Mutating an antibody against an HMA domain-containing protein

The target is an HMA domain-containing protein, or one domain of it: MEHIEIRIDGMSCGGCVASVTRALQAVDGVKTVSVTLDPPQARVDFDAADTDAAEIERAVEDAGYDVIR

The starting binder is an antibody Fv, numbered sequentially along each chain: VH: QVQLVESGGGVVRPGRSLRLSCAASGFTFSAFGMNWVRQAPGKGLEWVAYISYDGGEIYYRDSVKGRFTISRDDSKNTLYLQMNSLRTEDTAVYYCARGQEVYITDDEYVIFMDVWGLGTTVTVSS VL: DIVMTQSPLSLSVTPGEPASISCRSSQSVVASNGINALDWYLQKPGHSPQLLIYLGSNRHSGVPDRFSGSGSGTEYTLKISRVEAEDVGVYYCMQGLQTPYTFGQGTKLEIK

Here is the predicted structure of the unmutated complex.
Amino acid sequence: MEHIEIRIDGMSCGGCVASVTRALQAVDGVKTVSVTLDPPQARVDFDAADTDAAEIERAVEDAGYDVIR
Amino acid sequence: QVQLVESGGGVVRPGRSLRLSCAASGFTFSAFGMNWVRQAPGKGLEWVAYISYDGGEIYYRDSVKGRFTISRDDSKNTLYLQMNSLRTEDTAVYYCARGQEVYITDDEYVIFMDVWGLGTTVTVSS
Amino acid sequence: DIVMTQSPLSLSVTPGEPASISCRSSQSVVASNGINALDWYLQKPGHSPQLLIYLGSNRHSGVPDRFSGSGSGTEYTLKISRVEAEDVGVYYCMQGLQTPYTFGQGTKLEIK
Repeated sequence: MEHIEIRIDGMSCGGCVASVTRALQAVDGVKTVSVTLDPPQARVDFDAADTDAAEIERAVEDAGYDVIR
Repeated sequence: QVQLVESGGGVVRPGRSLRLSCAASGFTFSAFGMNWVRQAPGKGLEWVAYISYDGGEIYYRDSVKGRFTISRDDSKNTLYLQMNSLRTEDTAVYYCARGQEVYITDDEYVIFMDVWGLGTTVTVSS
Repeated sequence: DIVMTQSPLSLSVTPGEPASISCRSSQSVVASNGINALDWYLQKPGHSPQLLIYLGSNRHSGVPDRFSGSGSGTEYTLKISRVEAEDVGVYYCMQGLQTPYTFGQGTKLEIK
């Protein structure tokens, strides 16, 4: 079980939290997701056998938000 | 600076009304759910009411249902609590608190309260 | 309603020594996706409450790393690895899983 914290830009609304949550929950191998507006980030636990940090970050970008590295 | 400042507290007789305001600054008010939490003299914290970021969900503790109304005016960055039919047991310091919603499903979330106001005192005495 | 029970209700700690506060809920406060809906707040004398720990174990911004939260299900613990004078106040746990949101009765921490 691995953990990543992804800083997210452009997430400034209440609906944004739900949208990013949904996008991350759809990634195979993601186990838990918690998304906050302040700090603007997602905390993700995942099974490294099924996914990786790059795939999880792409899911955020595909949902329309910028990942801050 | 993220800040919440309550006002509108006072001393009133039982059966009267008060309207509390909470002025928000330093953050996008319309993005967050808001809470009222009260503390009776010498006692612990008691949650009173919640309103979601879009105003679509409103919840109250049972002892205030029908008497208190939580509302928000996003154009003024202000949270309100209209308190009618006040009772002596409503005597407390009232805090507004910014909530963050963490989603479980599209319709289900958990909350925590990350920013708290200074409090305004309500005293209901005969 | 989910009842939150803290123990001890009061504790007196020598500066530099550890402290531990328990919170027990009358039913699980774990959401269906595994999130612990349990938070810790500190109310310093004469001040408003402030968030310390959210969702079981996450430290709020600016909270020193001597504070840690742990637990799952119905049993949660706040630990302070080395108590300092500014840690004096009343600590509350709260469940944010379902309305009515409920606090524990508070734990008063004093320096001896």

The site spans a helix, strands and nearby loops of the target. On the helix, heavy Tyr103 lies against target Val17, Ala18 and Thr21, heavy Asp106 pairs with target Arg22, and the backbone of heavy Ile104 hydrogen-bonds to target Gln25. The heavy chain also covers the target's loop residues Cys13, Gly14, Leu37 and Asp38. On the strands, both chains meet target Ser34, the heavy chain reaches target Thr36, and light Tyr54 and Asn58 hydrogen-bond to target Arg43.

All structures and effects on binding here are computed predictions, not laboratory measurements. Each mutant is made from, and compared with, the best design so far, called the parent sequence.

What happens when heavy Y53I replaces an aromatic ring in CDR-H2 with a branched side chain?

Result: A large predicted loss. Heavy Tyr53 rests against target Gly14, whereas the mutant cannot be placed reliably on the target. Glycine leaves its backbone exposed, and a flat ring may cover that surface better than isoleucine can.

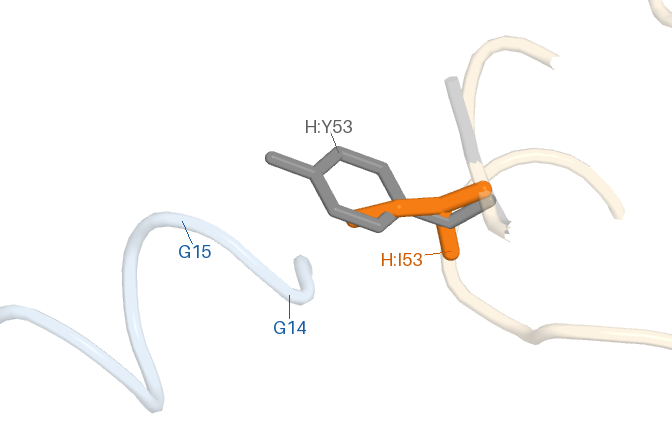
Heavy Y53I is shown beside target Gly14 and Gly15, with the old side chain in gray, the new one in orange and target residues in blue. Dashes in these pictures mark polar contacts in a single prediction; the text goes by what most predictions agree on, which may be fewer bonds.

How does light L55N, which puts an amide in CDR-L2, fare?

Result: It scores below the parent sequence. Light Leu55 only grazes target Ser34, and asparagine forms a hydrogen bond there, but light Asn58 loses its own to target Arg43. The new bond apparently does not repay the disturbance nearby.

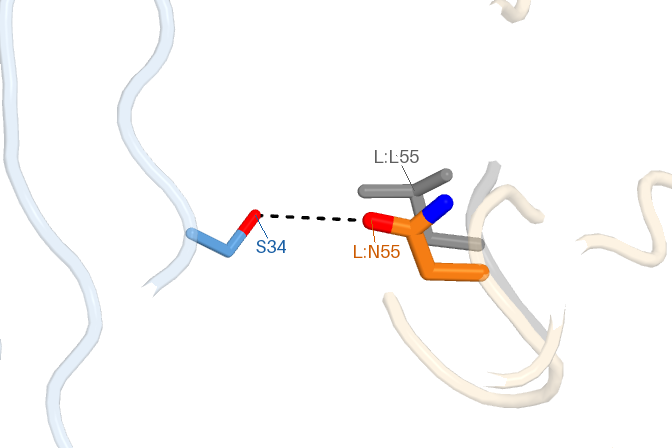
Light L55N is shown with target Ser34.

What follows from combining heavy Y53L with heavy V102T?

Result: The pair is expected to reduce affinity sharply. In the parent sequence, heavy Tyr53 meets target Gly14 and heavy Val102 meets target Ser34, but the mutant has no dependable binding arrangement. Losing the ring may matter again, though its effect cannot be separated from that of the more polar threonine.

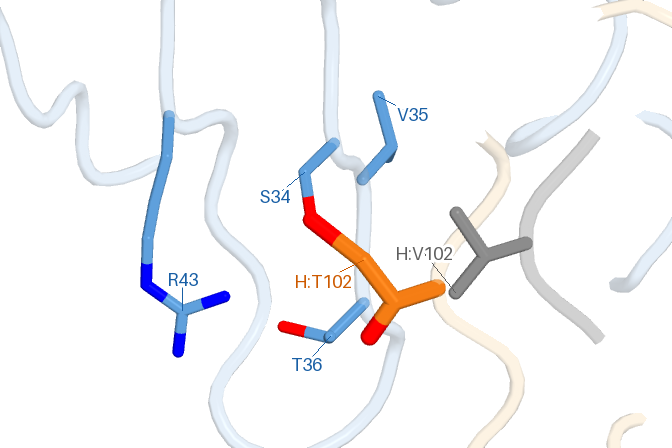
Heavy V102T is shown with target Ser34, Val35, Thr36 and Arg43.

What does removing a methyl group from CDR-L1 with light A37G do?

Result: It is predicted to be advantageous, and light Gly37 joins the parent sequence. Neither residue keeps a consistent contact with the target, so the contacts do not explain the gain.

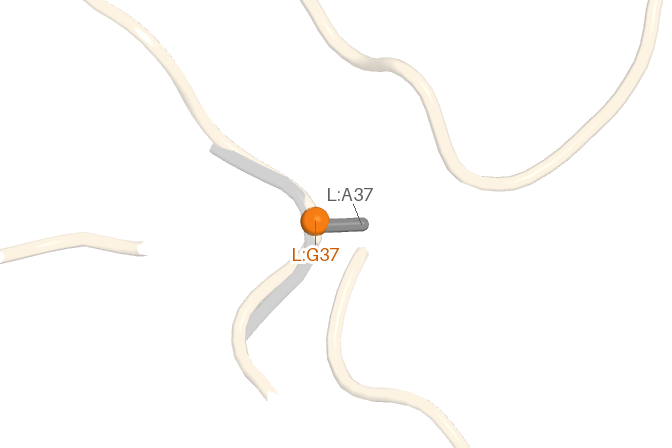
Light A37G is shown, with no target residue close enough to draw.

And what does glycine do in CDR-L2, as light N58G?

Result: This mutant scores far below the parent sequence. Light Asn58 both hydrogen-bonds to target Arg43 and lies against it, while glycine hardly reaches it. The arginine probably needs a side chain to lean on.

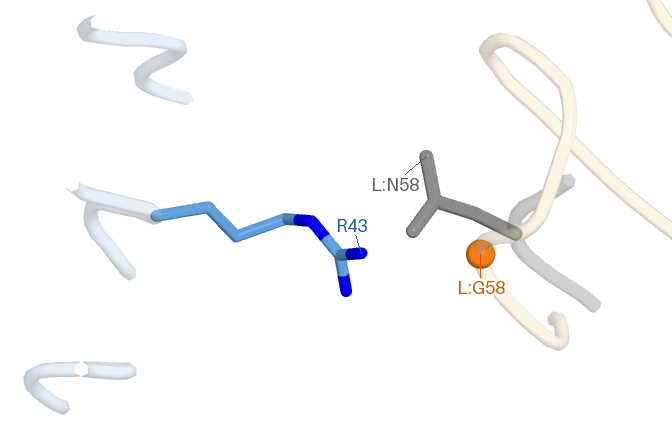
Light N58G is shown with target Arg43.

How does the design respond when heavy R98S takes a positive charge out of CDR-H3?

Result: The mutation is predicted to be very damaging. Heavy Arg98 forms a salt bridge with target Asp38, and with serine the modelled complex becomes uncertain. A short, neutral side chain presumably cannot stand in as the carboxylate's partner.

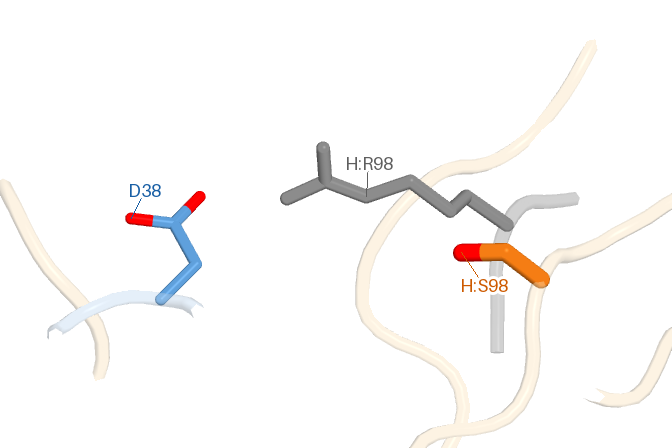
Heavy R98S is shown with target Asp38.

What about reversing a charge in the same loop with heavy D114R?

Result: It is predicted to diminish binding greatly. Heavy Asp114 sits near the like charge of target Asp38, so arginine looks attractive on paper, yet no trustworthy complex emerges. The target contacts do not account for this. Perhaps the aspartate supports the loop's shape, or arginine crowds it.

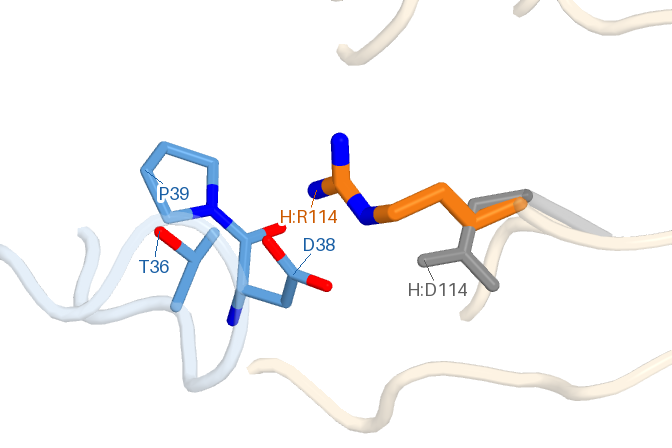
Heavy D114R, laid onto the earlier design's pose, is shown with target Thr36, Asp38 and Pro39.

Where do heavy Q100Y and light L55H, made together, leave the design?

Result: They bring a large predicted loss. Heavy Gln100 hydrogen-bonds to the backbone of target Leu37 and Asp38 and presses against the latter, while light Leu55 brushes target Ser34. The mutant's placement is unresolved. Tyrosine may fit poorly where an amide meets backbone, but histidine could share the blame.

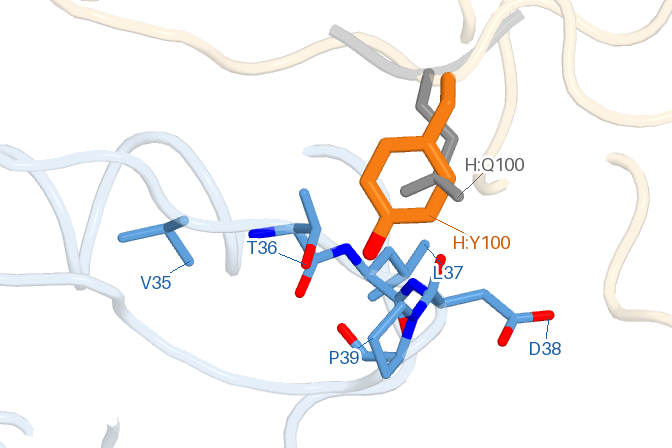
Heavy Q100Y, laid onto the earlier design's pose, is shown with target Val35 through Pro39.

How does an acidic side chain, introduced by heavy Y53E, compare with tyrosine?

Result: It is expected to reduce affinity substantially. Glutamate only skims target Gly14, where the ring lay snugly. A flexible, charged side chain seems a poor cover for this stretch of backbone.

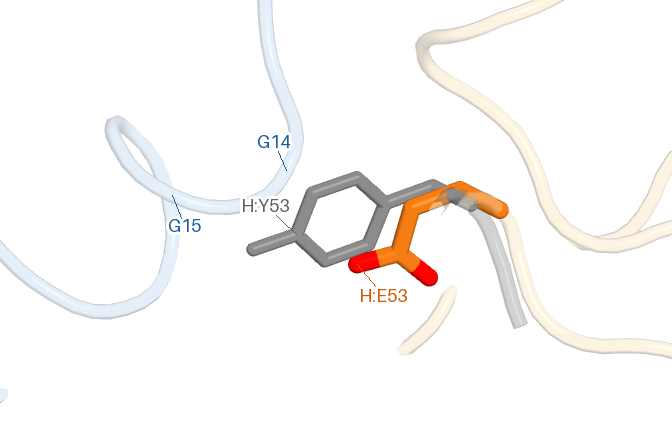
Heavy Y53E is shown with target Gly14 and Gly15.

What happens when heavy F112Q exchanges a CDR-H3 ring for an amide?

Result: The mutant scores far below the parent sequence. Heavy Phe112 rests on target Thr36, but glutamine holds no lasting contact. Heavy Gln100 and Val102 now meet that threonine, and heavy Phe32 reaches target Asp38. Meanwhile, heavy Val102 and light Ile35 leave target Ser34, and heavy Ile104 loses its backbone hydrogen bond to target Gln25. The ring may therefore keep the wider interface aligned.

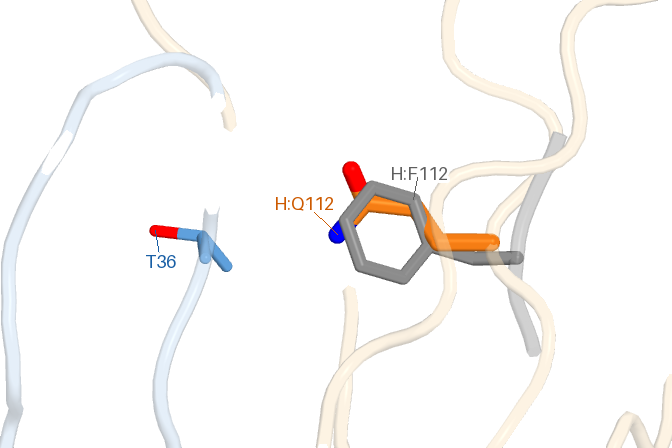
Heavy F112Q is shown with target Thr36.

What comes of light N58I, which places a hydrophobic side chain in CDR-L2?

Result: It is expected to enhance affinity, and the parent sequence now carries light Ile58 alongside Gly37. Isoleucine gives up the hydrogen bond to target Arg43 but still lies against it. Taken with the glycine mutant, this suggests that covering the arginine matters more here than bonding to it.

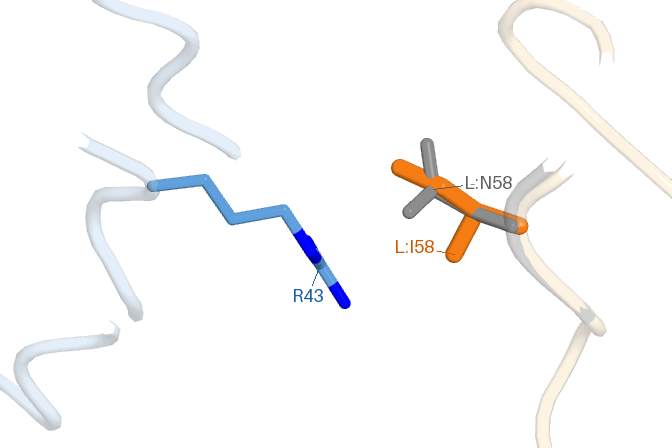
Light N58I is shown with target Arg43.

How does a smaller hydrophobic residue in CDR-H1, heavy F32V, perform?

Result: It is predicted to be severely damaging. Heavy Phe32 nestles against target Leu37, and the valine mutant has no well-defined position on the target. Valine is likely too short to maintain that nonpolar contact.

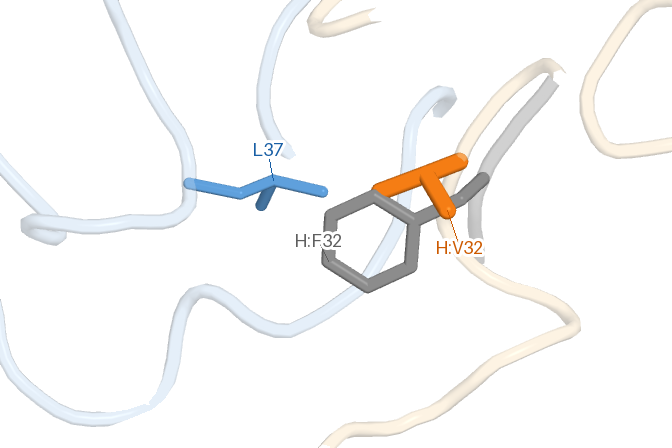
Heavy F32V is shown with target Leu37.

What do two threonines, heavy E108T and light N33T, do together?

Result: They are predicted to boost binding, and both enter the parent sequence. Light Asn33 only brushes target Thr32 and Val33, whereas light Thr33 makes a backbone hydrogen bond to target Thr32. Light Ile35 loses its contact with target Ser34, and heavy position 108 has no persistent contact before or after. The new bond may help, but neither mutation is tested alone.

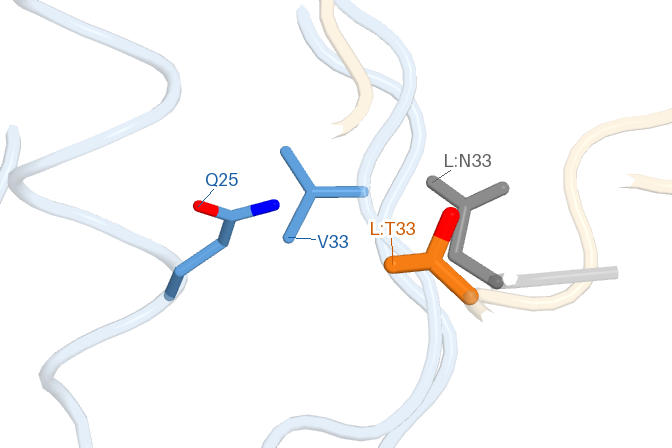
Light N33T is shown with target Gln25 and Val33.

What is the effect of adding a negative charge to CDR-H2 with heavy G56D?

Result: It is predicted to be tolerated, with no clear gain, so the parent sequence stays. Neither glycine nor aspartate engages the target consistently.

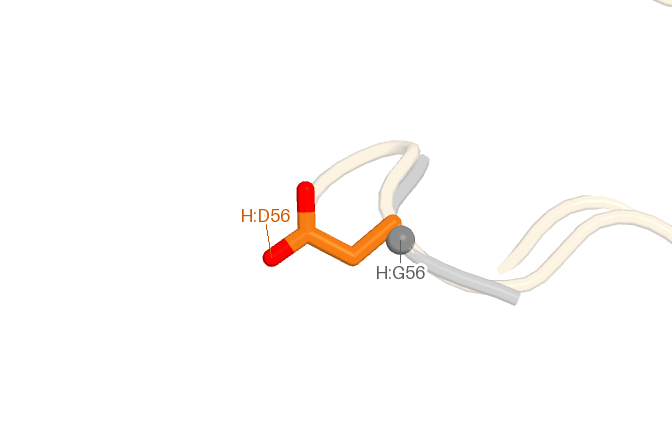
Heavy G56D is shown, with no target residue close enough to draw.

How does heavy A31T fare when paired with heavy E101A?

Result: The mutant scores about level with the parent sequence and is not kept. Heavy position 31 sits against target Cys13 either way, and heavy position 101 stays in marginal contact with target Val17 and Val35.

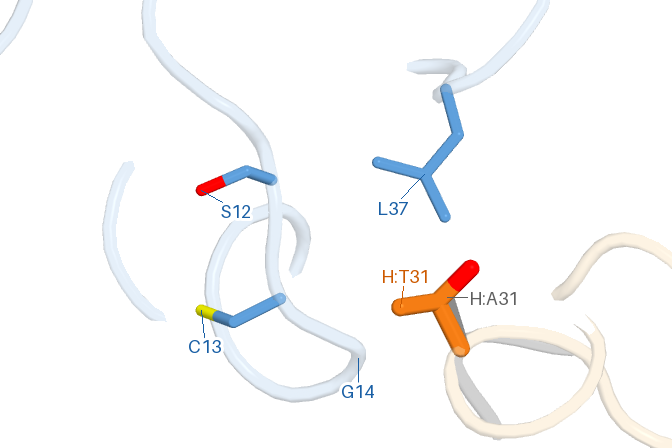
Heavy A31T is shown with target Ser12, Cys13, Gly14 and Leu37.

What does adding a methyl group to CDR-L2 with light G56A do?

Result: Predicted binding is essentially unchanged, and the parent sequence keeps glycine. Neither residue makes a stable target contact, and there appears to be room for the methyl.

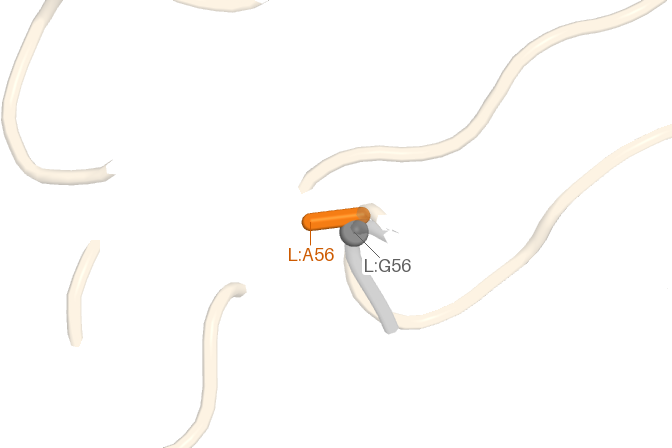
Light G56A is shown, with no target residue close enough to draw.

What happens when heavy F32L and heavy Y53T replace two rings at once?

Result: A large predicted loss. The rings cover target Leu37 and Gly14, respectively, and without them the complex cannot be modelled with confidence. This agrees with the single mutants at both positions, though neither mutation is isolated here.

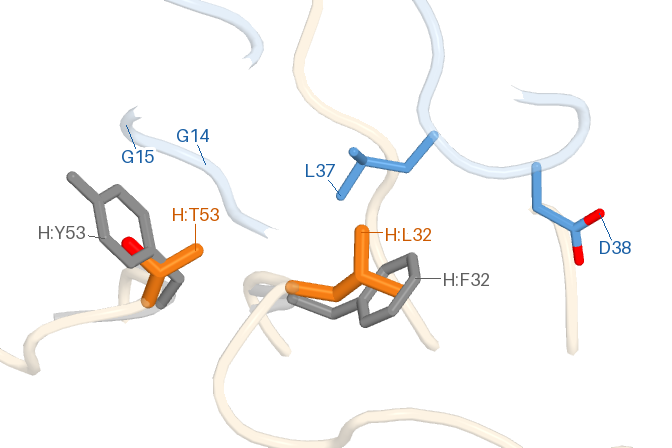
Heavy F32L and Y53T are shown with target Gly14, Gly15, Leu37 and Asp38.

The best design carries heavy E108T with light N33T, A37G and N58I. It scores far above the starting antibody, and its interface is predicted with confidence: VH: QVQLVESGGGVVRPGRSLRLSCAASGFTFSAFGMNWVRQAPGKGLEWVAYISYDGGEIYYRDSVKGRFTISRDDSKNTLYLQMNSLRTEDTAVYYCARGQEVYITDDTYVIFMDVWGLGTTVTVSS VL: DIVMTQSPLSLSVTPGEPASISCRSSQSVVASTGINGLDWYLQKPGHSPQLLIYLGSIRHSGVPDRFSGSGSGTEYTLKISRVEAEDVGVYYCMQGLQTPYTFGQGTKLEIK

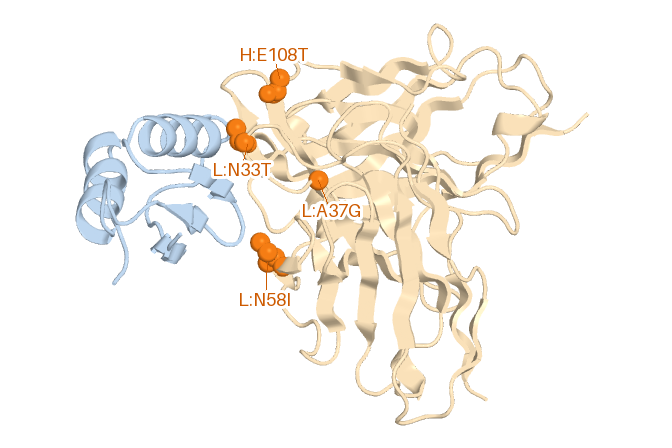
The final complex is shown with the target in pale blue, the binder in pale orange and side chains that differ from the start as orange spheres.

So what does this target want from a binder? The predictions favor aromatic rings at heavy positions 32, 53 and 112, against target Leu37, Gly14 and Thr36, respectively. Around target Asp38, they favor keeping heavy Arg98 and Asp114 and, on the weaker evidence of a double mutant, heavy Gln100. The helix contacts of heavy Tyr103, Ile104 and Asp106 are present in the best design, but no mutation tests them.

On the light chain, the predictions favor a side chain such as isoleucine at position 58 to cover target Arg43, glycine at position 37, and threonine at position 33 when accompanied by heavy Thr108. They argue against trading the heavy chain's contact rings for smaller or polar groups, stripping light position 58 to glycine, or assuming that an added hydrogen bond or an opposite charge must improve the fit.